A methionine lay amid the strands that formed this site on the (3R)-hydroxymyristoyl-ACP dehydratase of Enhygromyxa salina, with leucines beside it and polar loops around the rim. The binder was a 115-residue nanobody, numbered here sequentially rather than by an antibody scheme. All structures and binding outcomes were computed, not measured.

Target sequence: MPTKRVAPASGPALDQPLPPVAELLPHEPPMILIDELVEWSPTRSLVRAEVRASGPFTLTGELPGEVGGQVPATVLLEYMAQAIAAAEGMRGRGEARAPGLLLGTRELELDTPAIAVGDTLEIRVEHSFSDPDSGLACYDCEVHGSGQRLAAARVNVMLAPELPQRVKGGLNS

Starting nanobody: QVQLQESGGGLVQPGGSLRLSCAASGSISGIFAMGWYRQPPGKQREWVATIFDFGITRYADSVKGRFAISRDNAKNTVYLQMNDLKPEDTAVYYCNAFDDGDMSWGQGTQVTVSS

In silico complex, binder last:
Amino acid sequence: MPTKRVAPASGPALDQPLPPVAELLPHEPPMILIDELVEWSPTRSLVRAEVRASGPFTLTGELPGEVGGQVPATVLLEYMAQAIAAAEGMRGRGEARAPGLLLGTRELELDTPAIAVGDTLEIRVEHSFSDPDSGLACYDCEVHGSGQRLAAARVNVMLAPELPQRVKGGLNS
Amino acid sequence: QVQLQESGGGLVQPGGSLRLSCAASGSISGIFAMGWYRQPPGKQREWVATIFDFGITRYADSVKGRFAISRDNAKNTVYLQMNDLKPEDTAVYYCNAFDDGDMSWGQGTQVTVSS
Repeated sequence: MPTKRVAPASGPALDQPLPPVAELLPHEPPMILIDELVEWSPTRSLVRAEVRASGPFTLTGELPGEVGGQVPATVLLEYMAQAIAAAEGMRGRGEARAPGLLLGTRELELDTPAIAVGDTLEIRVEHSFSDPDSGLACYDCEVHGSGQRLAAARVNVMLAPELPQRVKGGLNS
Repeated sequence: QVQLQESGGGLVQPGGSLRLSCAASGSISGIFAMGWYRQPPGKQREWVATIFDFGITRYADSVKGRFAISRDNAKNTVYLQMNDLKPEDTAVYYCNAFDDGDMSWGQGTQVTVSS
């Protein structure tokens, strides 16, 4: 495709499937929590995920107070982060290097204490601000499951194509 | 809202140095990032550098290795140390703060690099 051509203004080409999320993310299994980028446009994306038994955040029930087969709802922020990364990976297709992300949120709303293995999640992310030069952006995110909203956040983002390996406390790609 | 005041601009010879300061006041809690942009004469504003709460920094390619951004949290002040200045660094330099999708801007400080 010539670099002058862009994706159709209203979304993905009808005859071309969206890429696998592993190609869009800097993560590797088992840290990849999301399954599929279902819809993408420059301003919004829909991602689907099934909560896995073997996931890195799935409780085993071996510790006091744990219920096996559950994931704490705070992990939904990581689902949102990966959905953002997938959406940003679509913008960066054709770039030589995958960008890293630095994320911060002020407003994480959780409507449930936990999610369960086998739950199907829909993660909706909407781009509300972008400055391509600095890589600063902001996303409005929601996670839905079982016909209801489970979480929402406004997420500040900085695309960081190259992060130092020695940065403490910061996000790394 | 956040108020930003730049200082430290001026006239300098090529190869010289300047240090810009940006004092932040007002509603400064929760700022995600602070940074510097510049507007050269007759050109569009361009990004220069950004600093985050954890001391992570990013720079435009044109200034890497010559400019250093830093923050003094006790003074709510961000600095831009500019070394090995070149005529193409001549611009109005603007401080900005970013939070929740909003950019706040200072009034700007002029930097002129000329012999």

In the starting model, the nanobody's Phe32, Phe52 and Arg58 gathered around that methionine, Met158. Framework residues Tyr37 and Trp47 met the target's Asp131 to Ser134 turn, while CDR3 reached from target Phe129 to Arg106. This design served as the first lead.

The first variant combined F52Y, I56R and D100Q. In CDR2, Phe52 had rested on target Leu102, Leu136 and Met158, and Ile56 had only grazed the surface; in CDR3, Asp100 had paired with target Arg106, close to Glu107. With these substitutions, the complex was predicted to be less stable. Tyr52 hydrogen-bonded to the target's Ser134 backbone and Arg56 reached Met158, but Gln100 and its neighbour Asp99 were both left without salt bridges to Arg106, which may have outweighed those gains.

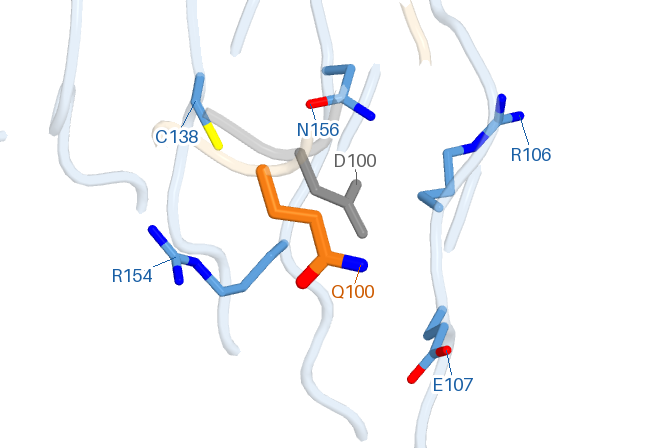
D100Q, with the old side chain gray, the new one orange, and target residues including Arg106, Arg154 and Asn156 blue. In every panel, a dashed line is a polar contact in that particular model; the text counts only contacts that most of the models share.

Next came F52Y, R58Q and F98D. Alongside Phe52's hydrophobic contacts, Arg58 had bonded to the target backbone at Ser134 and Leu159, and Phe98 had covered target Phe129, Leu136 and Asn156. So edited, the nanobody was expected to bind far less strongly. No reliable pose emerged, though a carboxylate on that largely greasy patch was a plausible liability.

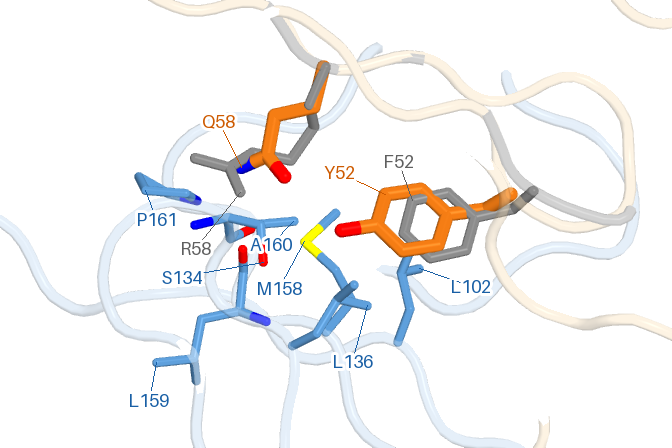
R58Q and F52Y laid onto the lead's pose, near target Ser134, Leu136 and Met158.

F32Y, R58T and D100W altered all three CDRs. Phe32, in CDR1, had lain against target Gly104, Leu136 and Asn156 through Met158, while Arg58 and Asp100 made polar contacts on either side. This variant was predicted to bind far less avidly than the current lead. Its placement was too uncertain to apportion blame.

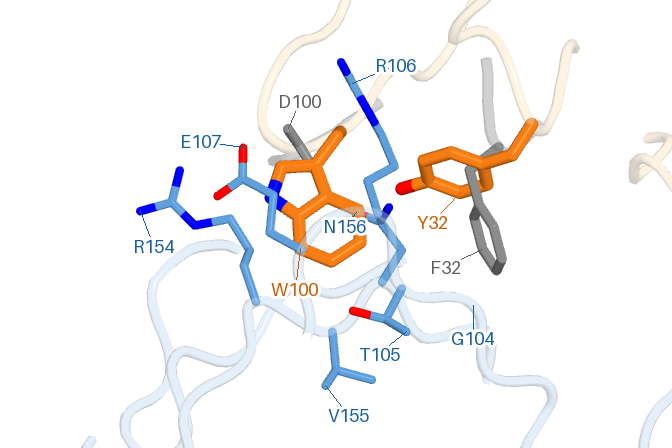
F32Y and D100W superimposed on the lead's pose, beside target Gly104, Arg106 and Asn156.

A33P, D99S and G101D replaced Asp99, a partner of target Arg106, and two small residues: Ala33 had brushed target Leu136, and Gly101 had skimmed Phe129, Cys138 and Asn156. Together they weakened predicted binding. The model gave no dependable geometry; a lost salt bridge or altered loop conformations could have contributed.

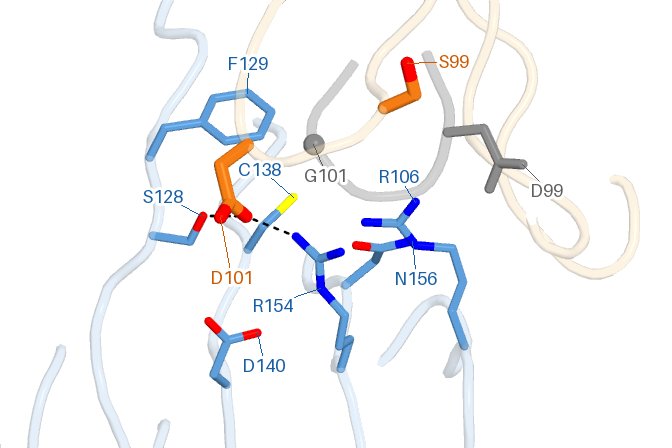
G101D and D99S with target Arg106, Phe129, Cys138 and Arg154.

F98M and D100Q stayed within CDR3, exchanging the ring on target Phe129 and Leu136 and one of the charges facing Arg106. The resulting complex was computed to be much less stable. It could not be placed with confidence, but I suspected that flexible, neutral side chains stood in poorly for the ring, the charge or both.

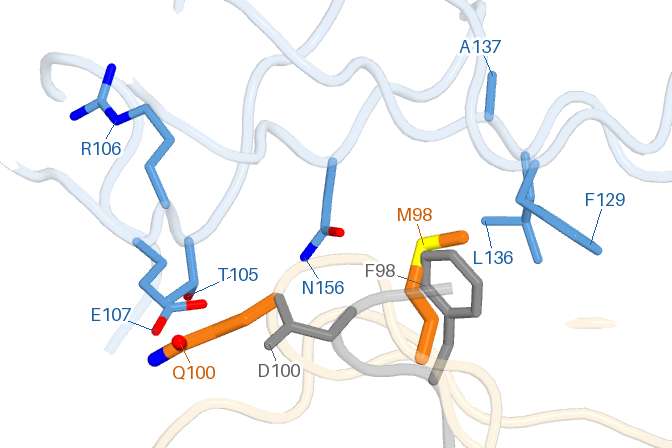
F98M and D100Q near target Arg106, Phe129 and Leu136.

I56Y and G101N changed two marginal contacts, Ile56 near target Leu102, Leu163 and Val167, and Gly101 near Cys138. With this pair, the nanobody was predicted to bind much less strongly. There were no trustworthy contacts to explain it, although replacing glycine can restrict the shapes a loop adopts.

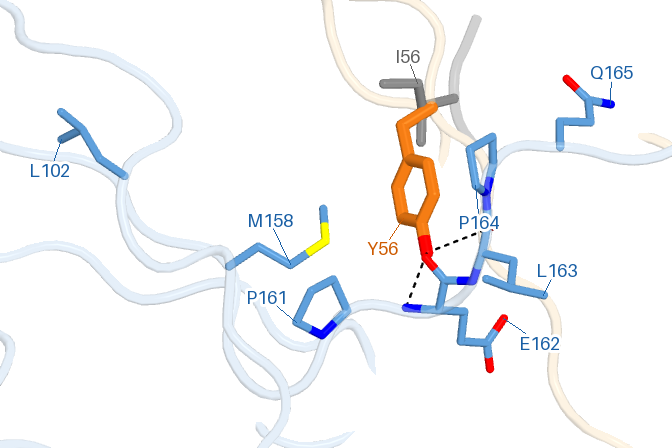
I56Y beside target Met158, Glu162 and Leu163.

Another variant carried F32Y, D100S and G101L, at positions that had all bordered target Asn156, with Asp100 also engaging Arg106. Its expected binding fell far below the current lead's. The pose was unresolved, leaving lost charge and added bulk in CDR3 as possible causes.

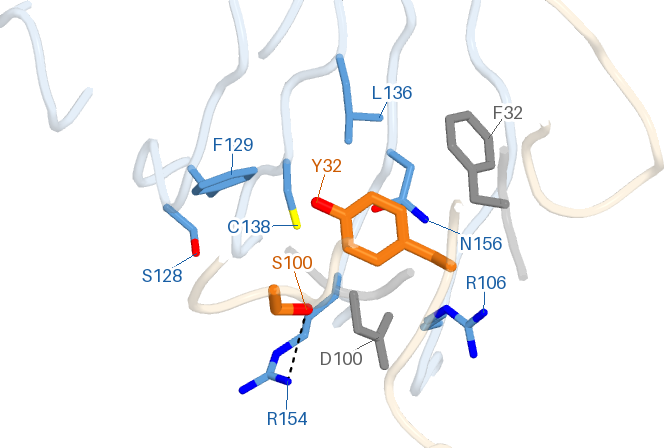
F32Y and D100S with target Arg106, Leu136 and Asn156.

F32P and R58S replaced two large side chains that had flanked target Met158. The pair sharply weakened modelled binding. No convincing arrangement was found; proline and serine presumably offered too little surface, and proline may also have distorted CDR1.

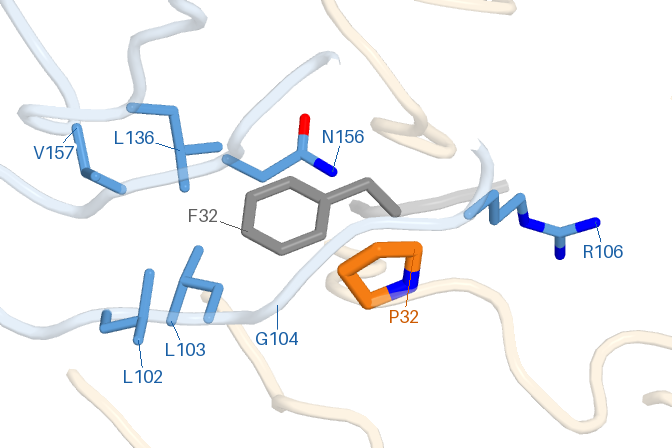
F32P near target Gly104, Leu136 and Asn156.

F98L, D99F and D100E rewrote the CDR3 stretch that had covered target Phe129 and paired with Arg106. With all three, the complex was predicted to be far less stable. Without a credible pose, I could not separate the loss of the ring from the changes to the acids.

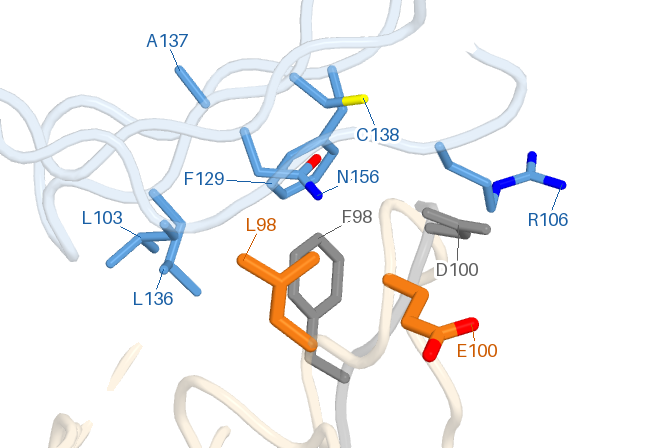
D100E and F98L among target Arg106, Phe129, Leu136 and Asn156.

F98L was then paired with R58N, shortening the residue that had stretched over target Met158 and Ala160 while again replacing the ring on Phe129. This nanobody was expected to bind far less strongly. Its position was also uncertain. Both CDR3 aspartates remained, so they were apparently insufficient to hold the interface.

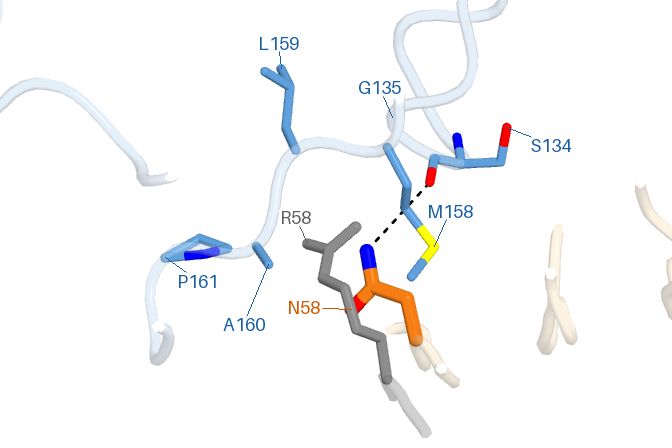
R58N beside target Ser134, Met158 and Ala160.

T50W stood alone, at a CDR2 threonine that had scarcely reached target Ser134. The variant was predicted to bind less avidly than the current lead. Trp50 hydrogen-bonded to Ser134 and leaned on Leu136, but the pose shifted: binder Phe32 lost target Val157 and Met158, and binder Tyr37 lost its bond to Ser134. The indole probably made room for itself at its neighbours' expense.

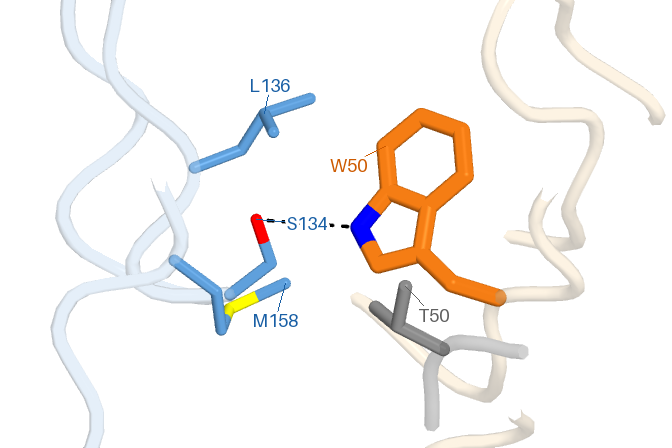
T50W with target Ser134, Leu136 and Met158.

R58Y put a ring in place of the arginine that had bonded to the target backbone at Ser134 and Leu159. The modelled complex was about as stable as before, and the lead was unchanged. Tyr58 gave up those bonds but lay along target Met158, Ala160, Leu163 and Pro164, suggesting that broader packing could compensate for them.

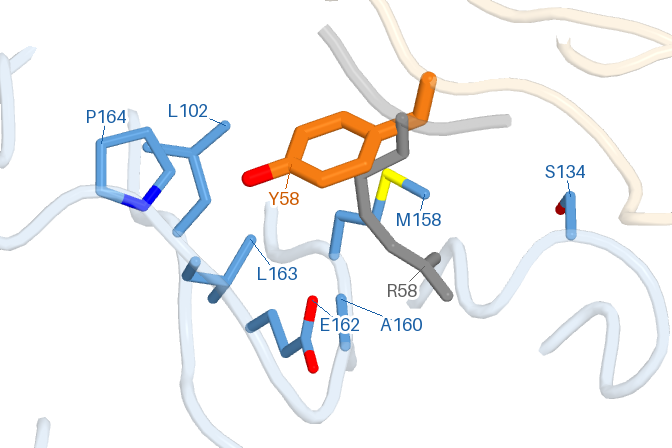
R58Y near target Met158, Ala160, Leu163 and Pro164.

F32I and R58K returned to the residues flanking target Met158, preserving hydrophobicity at one and charge at the other. So changed, the nanobody was predicted to bind less strongly. Ile32 touched target Leu103 and Asn156, while Lys58 kept the Ser134 backbone bond and reached Glu162. Neither retained Met158, and the Leu159 bond disappeared, so similar chemistry seemingly did not make up for different shape.

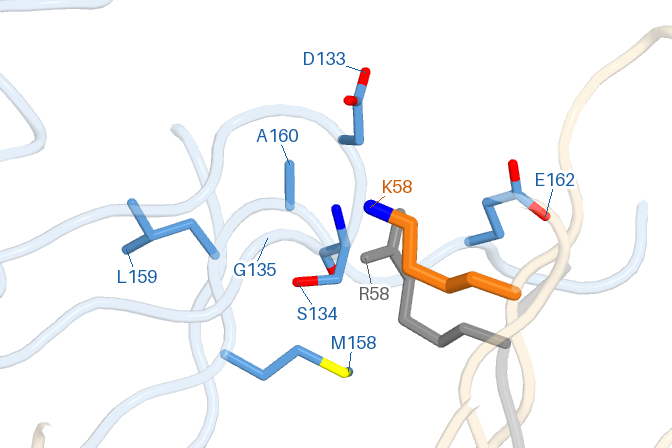
R58K with target Ser134, Met158, Leu159 and Glu162.

F32Y and I56Y came next, one at the ring over target Gly104 and Asn156, the other at the isoleucine loosely adjoining Leu163. This variant was expected to bind more avidly than the current lead, and replaced it. Tyr32 hydrogen-bonded to the target's Thr105 backbone, while Tyr56 settled against Met158 and Leu163 and bonded to Glu162. Either could have supplied the gain. Both had appeared in poorer variants, which cast suspicion on their earlier companions, particularly G101N.

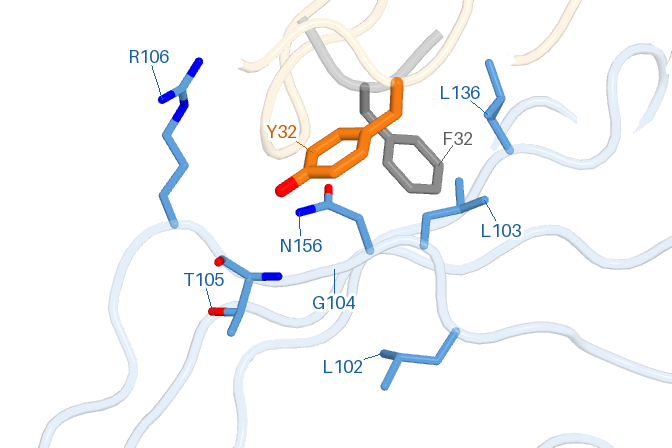
F32Y beside target Leu103, Gly104, Thr105 and Asn156.

On that background, M103F changed a CDR3 methionine that had rested on target Phe129. The complex was computed to be more stable, and this became the current lead. Phe103 kept that contact and extended to target Asp131 and Leu136. Here the credit belonged to one substitution, probably because a flat, rigid ring covered this hydrophobic patch more fully.

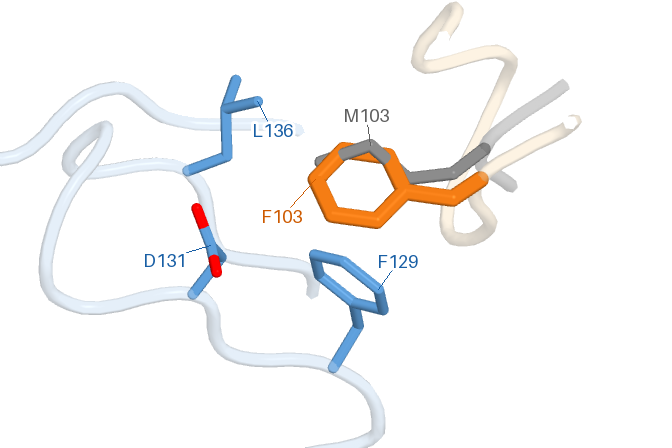
M103F with target Phe129, Asp131 and Leu136.

Y32F, F52A and D53N followed. Tyr32 had lain on target Leu103, Gly104 and Asn156, and Phe52 on Leu103, Leu136 and Met158, while Asp53 had no persistent contact. With these substitutions, the nanobody was predicted to bind more strongly, and all three were carried forward. The restored Phe32 kept the tyrosine's packing and added Thr105, Ala52 hardly reached the target, and Asn53 hydrogen-bonded to the Leu103 backbone. Binder Thr50 now met Met158, and Tyr56 gained target Leu101 and Ala160. Removing the ring may have let CDR2 settle differently, but no substitution was tested alone.

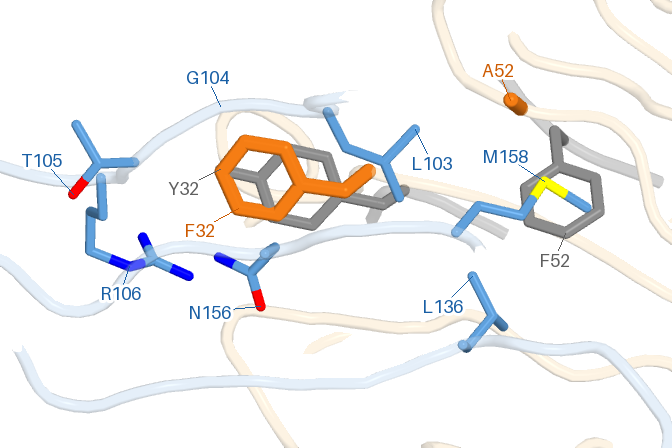
Y32F and F52A among target Leu103, Thr105, Leu136 and Met158.

D100L and F103Y altered the aspartate that had bonded to target Arg106 and Asn156 and the ring over Phe129, Asp131 and Leu136. The pair weakened predicted binding and was not kept. Tyr103 preserved the packing and added hydrogen bonds to target Asp131 and Ser134; Leu100 touched Arg106 and made a backbone bond with Arg154. The lost salt bridge was a likely cost, though burying the new hydroxyl could also have mattered.

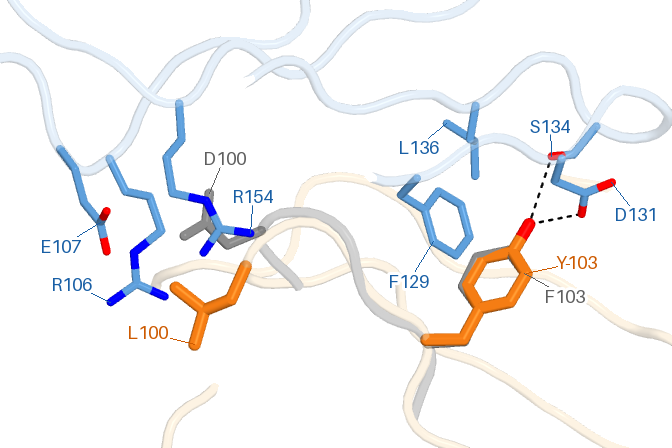
F103Y and D100L near target Arg106, Asp131, Ser134 and Arg154.

D99I replaced the other aspartate paired with target Arg106. The variant was expected to bind about as avidly as the current lead, which stayed in place. Ile99 lay against Arg106, and binder Asp100 lost its hydrogen bond to Asn156. Nonpolar contact with the arginine perhaps offset these polar losses while Asp100 still supplied a charge.

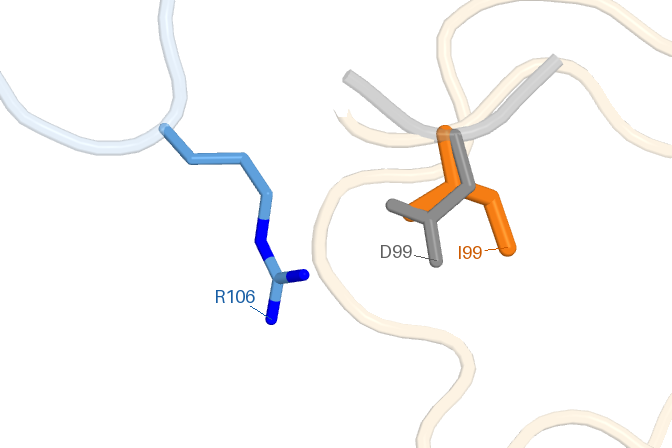
D99I beside target Arg106.

The best design overall therefore carried F52A, D53N, I56Y and M103F, with position 32 back at phenylalanine. Its interface was confidently modelled, and its predicted binding was far better than that of the starting nanobody.

Final sequence: QVQLQESGGGLVQPGGSLRLSCAASGSISGIFAMGWYRQPPGKQREWVATIANFGYTRYADSVKGRFAISRDNAKNTVYLQMNDLKPEDTAVYYCNAFDDGDFSWGQGTQVTVSS

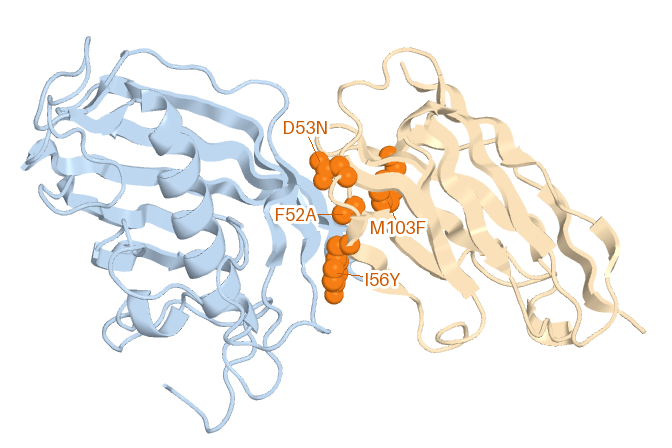
The whole final complex, with the target pale blue, the binder pale orange, and side chains that differ from the start as orange spheres.

The predictions favored a binder that spread aromatic rings across the target's strands: Phe32 over Leu103 to Thr105, Phe98 and Phe103 over Phe129 and Leu136, and Tyr56 toward Leu101, Ala160 and Leu163. Within CDR2, they favored a small residue at 52 together with an asparagine at 53 that bonded to the target backbone, although that evidence came from a combined change. Binder position 58 suited arginine, which in the final model bonded to the backbone of target Asp133 and Ser134 and paired with Glu162; tyrosine did about as well in the starting background. Facing target Arg106, aspartate at 100 appeared worth keeping, whereas 99 accepted isoleucine.

The predictions argued against tryptophan at binder position 50. Every variant that replaced Phe98, Asp100 or Gly101, put a smaller polar residue at 58, or removed the aromatic ring at 32 also fared worse, always alongside other substitutions. New hydrogen bonds did not by themselves ensure better predicted binding, so each was best weighed against the packing and charge pairing lost around it.